# Fitting a nanobody to a Rhodospirillales head decoration protein

The site on this Rhodospirillales head decoration protein poses a mixed chemical problem. Nonpolar and aromatic side chains lie among charged and hydroxyl-bearing ones, so a binder must cover greasy surface while giving partners to the polar groups it buries. All structures and binding effects described here are computed, and none is measured.

Target sequence: MLDVQTYDPNELFTGSFPRHTQPMTIAAGQTLAALSVLGRETDTGALKLSDAGAADGSETPVAILLAATDTTGGAAQAPVYLAGCFNPELLVFGPGHDAATVKAAFLGTPMFLRAPL

Starting nanobody: QVQLQESGGGLVQPGGSLRLSCAASGTSSLLLYMGWYRQAPGKERELVASITDDGTTTYAESVEGRFTISRDNVKNTLYLQMNSLKPEDTAMYYCRDEVRDSWGQGTQVTVSS

Predicted complex (target, then binder):
Amino acid sequence: MLDVQTYDPNELFTGSFPRHTQPMTIAAGQTLAALSVLGRETDTGALKLSDAGAADGSETPVAILLAATDTTGGAAQAPVYLAGCFNPELLVFGPGHDAATVKAAFLGTPMFLRAPL
Amino acid sequence: QVQLQESGGGLVQPGGSLRLSCAASGTSSLLLYMGWYRQAPGKERELVASITDDGTTTYAESVEGRFTISRDNVKNTLYLQMNSLKPEDTAMYYCRDEVRDSWGQGTQVTVSS
Repeated sequence: MLDVQTYDPNELFTGSFPRHTQPMTIAAGQTLAALSVLGRETDTGALKLSDAGAADGSETPVAILLAATDTTGGAAQAPVYLAGCFNPELLVFGPGHDAATVKAAFLGTPMFLRAPL
Repeated sequence: QVQLQESGGGLVQPGGSLRLSCAASGTSSLLLYMGWYRQAPGKERELVASITDDGTTTYAESVEGRFTISRDNVKNTLYLQMNSLKPEDTAMYYCRDEVRDSWGQGTQVTVSS
């Protein structure tokens, strides 16, 4: 929930945990929808759509993209969420990920998923 | 559907200031990531400044230090304070909801002596 106020079930935030956004490098060659769940390449630190079958570190979800981002012309900075409580129904998951796998990956981090009531 | 309406444009002399506003309607939701863009005649539309719901900002190099983006989350209103205006800042200014890819109709800023 955003607050003690009622909220629209289609709202992105489903809890009151504070949000933190940060500009981060999105790897080149990506075409990402808003609210894509991103993983981080270990070698470069760049973010890309988290594919559970990857082996470069990005298989582990770590962030949520705020807005659609196209890096087919080269890597670029874009804001991402690194903290908050999010509605998994609005997120865009990469191959092999769903609300359950991403929720599990977020355990012990300031990222939370909670379905709307 | 989010509807965005810009205001505050006008004619100003070089060195002057204007404050643009963008009012959002059609949603009670917090707008997550908003931007100001501008399009000068014969030019492509370009990002001027952006701001996230927690206040993280970016600026185009051409305006950094002169323009300030801000927002009022209670009013769902986005602002652009433009100082030290130059003729090169003459353009139609648009606000955009970056997540929904929704645009306002624009407000004209003309900097002319």

Numbering runs sequentially along each chain and follows no antibody scheme. At the start, the binder's CDR1 rests on target F13, L66, A67 and P79, while its CDR2 meets target R19, H20, T21, P23, L66, P79 and Y81. Each trial modifies the best design so far, called the reference.

## Trial 1: S29Y and D53V

Here S29Y with D53V sharply lowers predicted binding. Binder S29 has no steady contact, but D53 forms a salt bridge with target R19 and a hydrogen bond to target Y81. Valine can make neither, a plausible reason why the variant finds no reliable pose, although the new tyrosine may contribute.

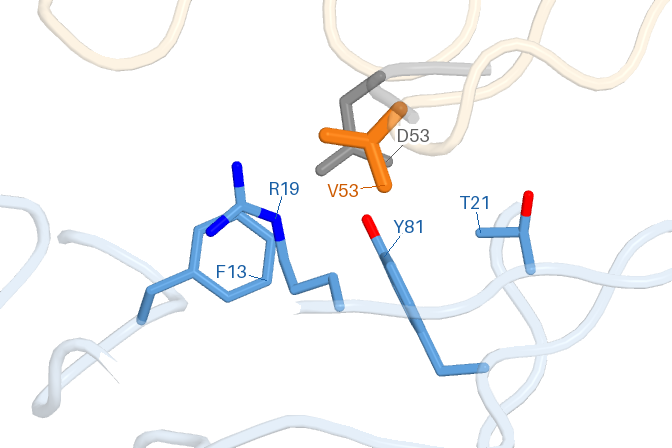
D53V is overlaid on the reference pose near target F13, R19, T21 and Y81, with the old side chain gray, the new one orange and target residues blue. Here and below, any dashes link polar atoms that lie close in one sampled model; the text follows the consensus of the predictions, so the two can differ.

## Trial 2: T52Q

The T52Q mutant is expected to bind far less avidly than the reference. Binder T52 hydrogen-bonds to target T21 and nestles against T21, L66 and P79. Glutamine is also polar, but probably too long for this spot, and no dependable binding mode emerges.

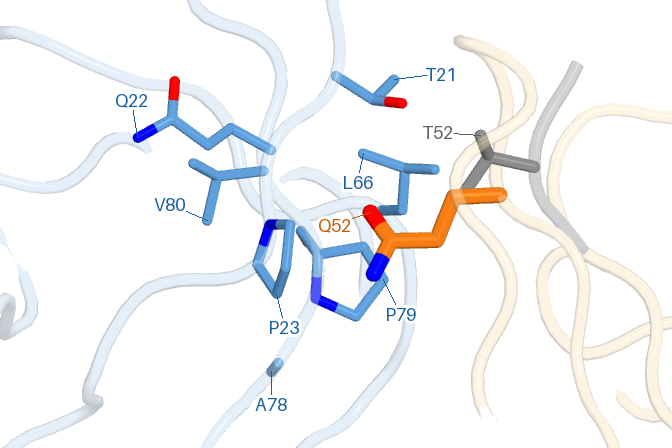
T52Q is overlaid on the reference pose among target T21, P23, L66 and P79.

## Trial 3: L32Y

For variant L32Y, predicted affinity is higher than the reference's. Binder L32 touches only target F13. Tyrosine lies against both L12 and F13 and hydrogen-bonds to target E11 and the L12 backbone, so a ring with a polar tip appears to suit this loop.

The pose also shifts: binder D53 reaches target F13 and binder V99 reaches target L35, while binder T56 loses its bond to the target T21 backbone. L32Y joins the reference.

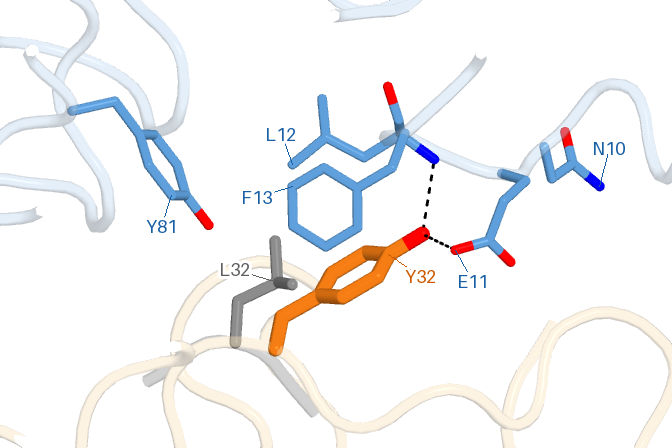
L32Y is shown beside target E11, L12 and F13.

## Trial 4: Y33F and T56V

Here Y33F with T56V raises predicted binding. Binder F33 covers target L66, A67 and P79 just as tyrosine does. Binder T56 by now only grazes target T21, and valine brushes T21 and P23. Both replacements remove a hydroxyl with no evident partner, which may make burial cheaper, but neither can be credited alone. Both are carried forward.

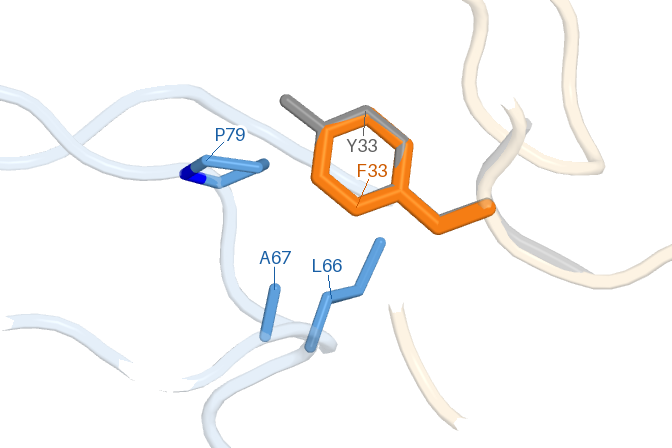
Y33F is shown against target L66, A67 and P79.

## Trial 5: S28T and D54K

The S28T/D54K mutant should bind far less avidly than the reference. Binder S28 hydrogen-bonds to target E11, while D54 sits against target H20 and T21 and bonds to the side chain and backbone of T21. The variant's placement is uncertain. Lysine reverses the charge and cannot accept hydrogen bonds, making it the likelier cause.

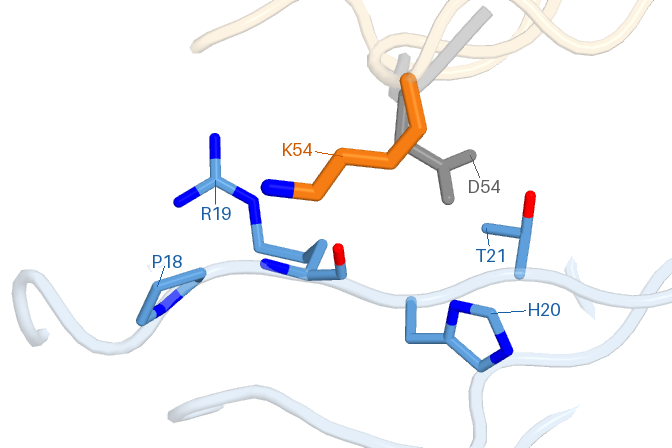
D54K is overlaid on the reference pose near target R19, H20 and T21.

## Trial 6: F33M and V99I

For variant F33M/V99I, computed affinity is higher than the reference's. Binder M33 keeps target L66 and P79 but gives up A67. In CDR3, V99 touches only target L35, whereas the larger isoleucine also reaches L66 and Y81. Fuller coverage of this nonpolar patch may explain the gain, though methionine could share in it. Both replacements enter the reference.

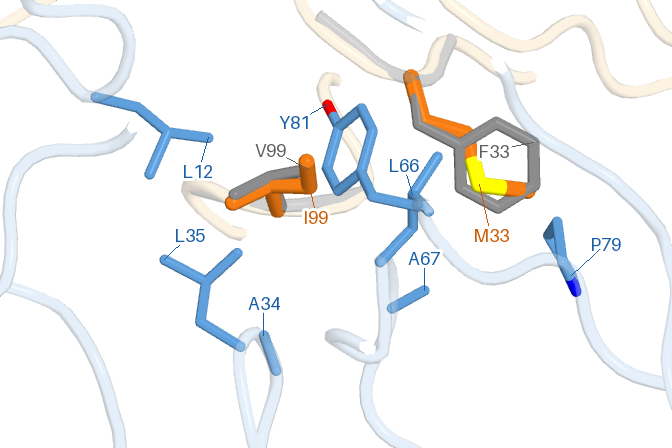
V99I and F33M are shown with target L35, L66, A67, P79 and Y81.

## Trial 7: L30I

Here L30I greatly weakens predicted binding. Binder L30 leans on target E11, and its isomer yields no trustworthy pose. That modest contact does not explain so large a loss. Branching next to the backbone might disturb the shape of CDR1.

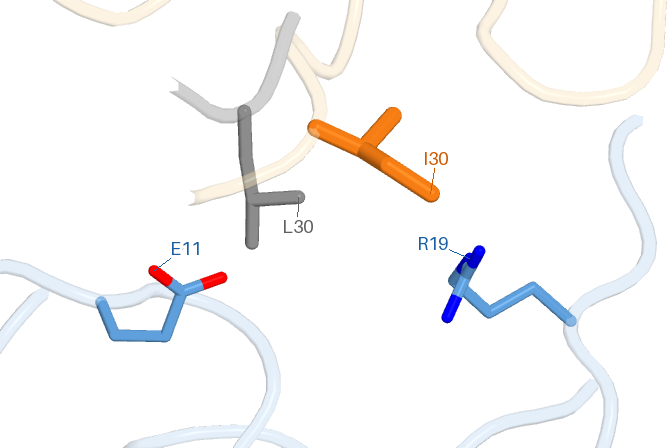
L30I is shown near target E11 and R19.

## Trial 8: D53Q

The D53Q mutant is expected to bind much less avidly than the reference. Binder D53 pairs with target R19 and both bonds to and rests on target Y81. Glutamine can still hydrogen-bond, yet the complex does not settle. This lone replacement suggests that aspartate's charge, its short reach or both matter.

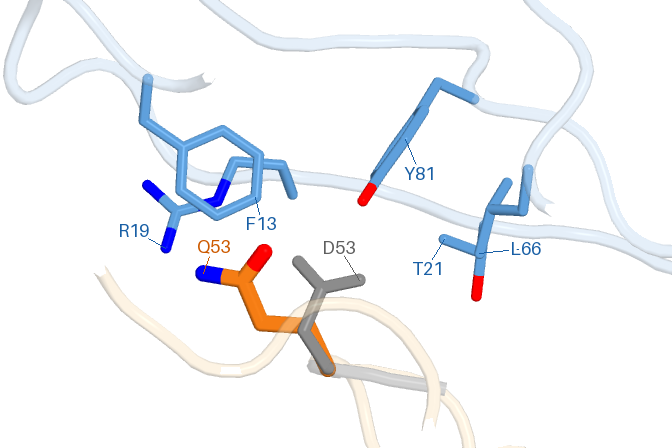
D53Q is overlaid on the reference pose near target F13, R19 and Y81.

## Trial 9: M33V and T52R

For variant M33V/T52R, predicted affinity falls far below the reference's. Binder M33 and T52 both lie against target L66 and P79. Valine may fall short of that patch, while arginine brings bulk and charge to it. No reliable pose remains to separate these effects.

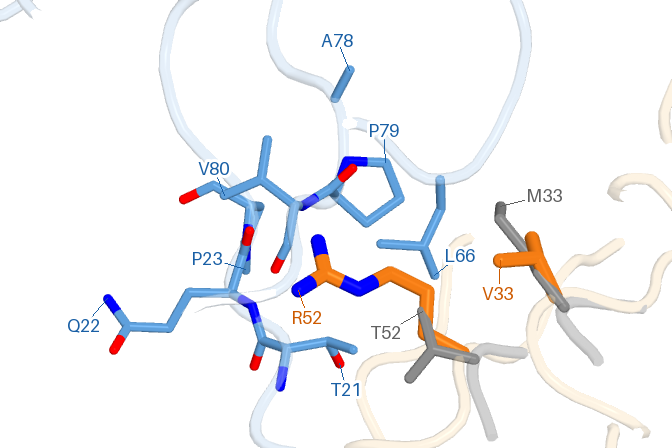
T52R and M33V are overlaid on the reference pose near target T21, L66 and P79.

## Trial 10: S28L and D53S

Here S28L with D53S steeply lowers modelled binding, leaving no convincing pose. Leucine cannot reproduce binder S28's hydrogen bond to target E11. Serine at binder position 53 is small and polar but offers target R19 no countercharge. Either loss could be responsible.

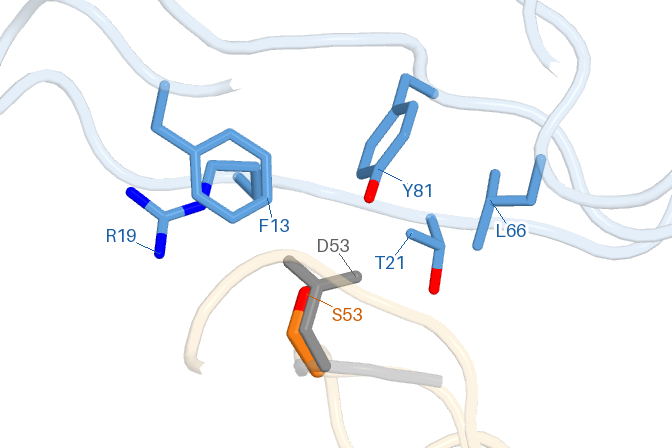
D53S is overlaid on the reference pose near target R19, T21 and Y81.

## Trial 11: Y32H and D53V

The Y32H/D53V mutant should bind far less avidly than the reference. Histidine is shorter than binder Y32 and may miss its bonds to target E11 and the L12 backbone. Valine again removes the charge facing target R19. The pose is unresolved, and histidine's own effect remains unknown.

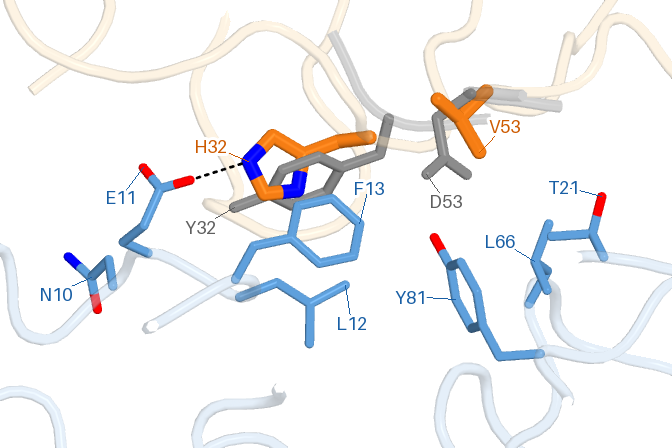
Y32H and D53V are shown with target E11, L12, F13 and Y81.

## Trial 12: V56T and I99V

For variant V56T/I99V, predicted affinity is much lower than the reference's. Binder T56 regains hydrogen bonds to target T21 and meets P23, while V99 keeps target L35 and L66 but loses Y81. CDR1 also rearranges: binder S29 bonds to target D8 and E11, binder L30 meets target F13, and binder S28 releases E11.

The added hydrogen bonds do not rescue the variant. Thinner packing at binder position 99 may matter, but the contacts leave the size of the drop unexplained.

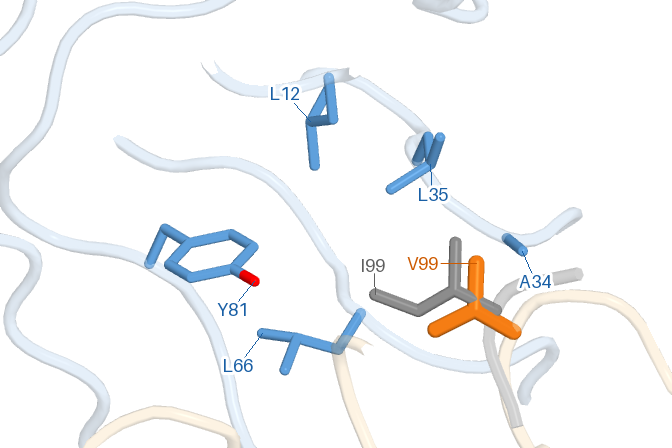
I99V is shown among target L35, L66 and Y81.

## Trial 13: S29W and T52I

Here S29W with T52I sharply reduces predicted binding, with no stable placement. Tryptophan adds bulk where binder S29 makes no lasting contact. Isoleucine keeps the branching of binder T52 but is larger and lacks the hydroxyl that bonds to target T21. Either replacement could upset the fit.

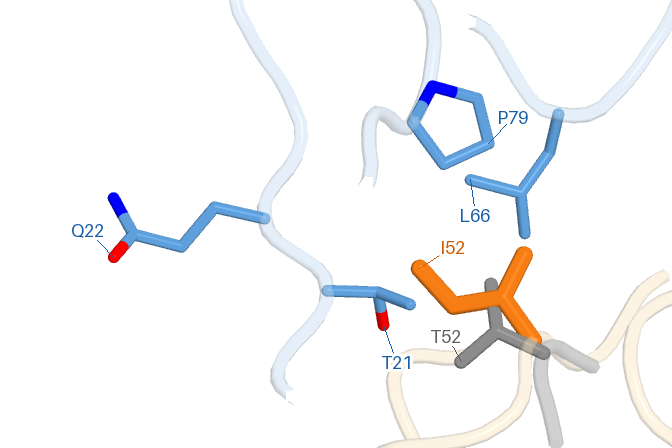
T52I is overlaid on the reference pose near target T21, L66 and P79.

## Trial 14: L30F and V56N

The L30F/V56N mutant should bind about as well as the reference. Binder position 30 trades target E11 for F13, and binder D53 also gains contact with F13. Binder N56 hydrogen-bonds to the side chain and backbone of target T21, which valine only skims. These bonds may merely repay the cost of shedding water, or the replacements may offset each other. The reference stays unchanged.

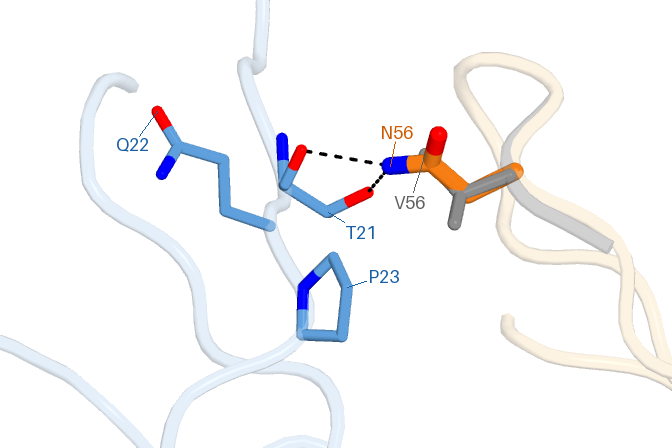
V56N is shown beside target T21, Q22 and P23.

## Trial 15: L30E and M33N

For variant L30E/M33N, computed affinity is far below the reference's, and the pose is uncertain. Glutamate puts a like charge where binder L30 touches target E11. Asparagine puts a polar amide where binder M33 covers target L66 and P79. Both are plausible mismatches.

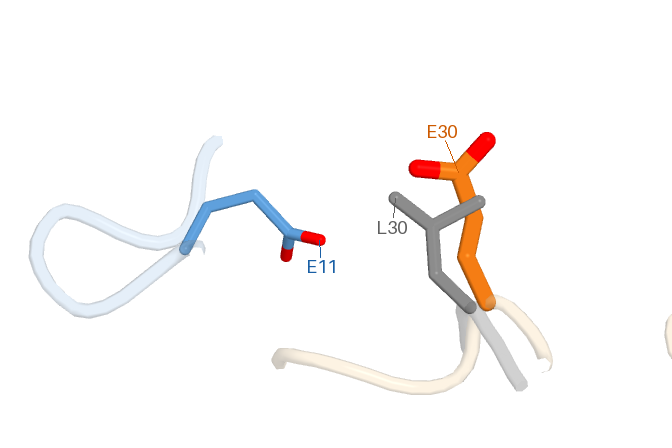
L30E is overlaid on the reference pose next to target E11.

## Trial 16: S29N and T52N

Here S29N with T52N greatly lowers predicted binding, and no clear binding mode appears. Binder S29 has no regular partner to lose. Asparagine at binder position 52 might still bond to target T21, but lacks threonine's methyl for the nonpolar surface of target L66 and P79. That fits the earlier trials, though S29N may contribute.

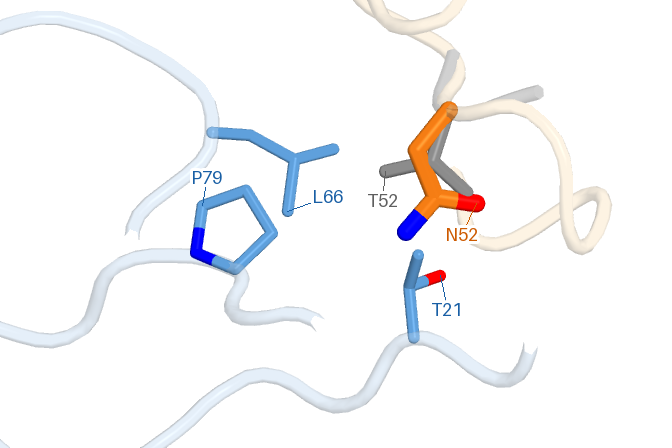
T52N is overlaid on the reference pose among target T21, L66 and P79.

## Trial 17: L30P and V56D

The L30P/V56D mutant is expected to bind far less avidly than the reference. Proline constrains CDR1 where binder L30 meets target E11. Aspartate adds a charge where binder V56 brushes target T21 and P23, close to the binder's acidic D53 and D54. Without a credible pose, the cause stays open.

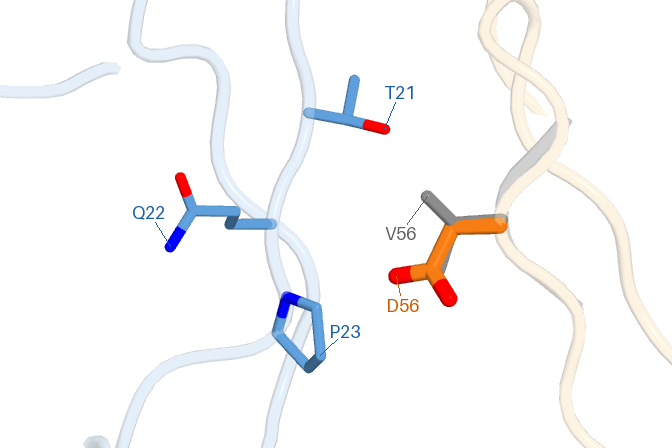
V56D is overlaid on the reference pose beside target T21, Q22 and P23.

## What this target asks of a binder

The best design comes from trial 6 and differs from the start by L32Y, Y33M, T56V and V99I. Its predicted binding is far stronger, and its interface is modelled with confidence.

Final sequence: QVQLQESGGGLVQPGGSLRLSCAASGTSSLLYMMGWYRQAPGKERELVASITDDGVTTYAESVEGRFTISRDNVKNTLYLQMNSLKPEDTAMYYCRDEIRDSWGQGTQVTVSS

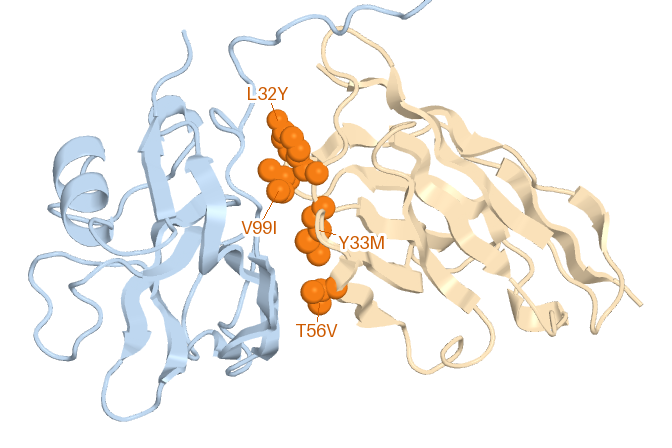
The final complex has the target in pale blue and the binder in pale orange, with side chains that differ from the start as orange spheres.

The predictions favor a polar CDR2 anchor: binder T52 fitted against target T21, L66 and P79, binder D53 paired with target R19 and Y81, and binder D54 bonded to target T21. The evidence is firmest for T52 and D53, each replaced on its own.

Around this anchor, they favor tyrosine at binder position 32, combining ring packing and hydrogen bonds along target E11 to F13. They also favor nonpolar side chains at binder positions 33 and 99, here methionine and isoleucine, covering target L35, L66, P79 and Y81. Binder S28 and L30 attend target E11, while valine serves at the rim in binder position 56, where extra hydrogen bonds bring no predicted advantage.

The models argue against enlarging binder T52, neutralizing D53 or putting isoleucine at position 30. More tentatively, since these replacements come only in pairs, they discourage reversing the charge of binder D54, enlarging S28 or S29, and placing charged or amide groups against the target's nonpolar patch.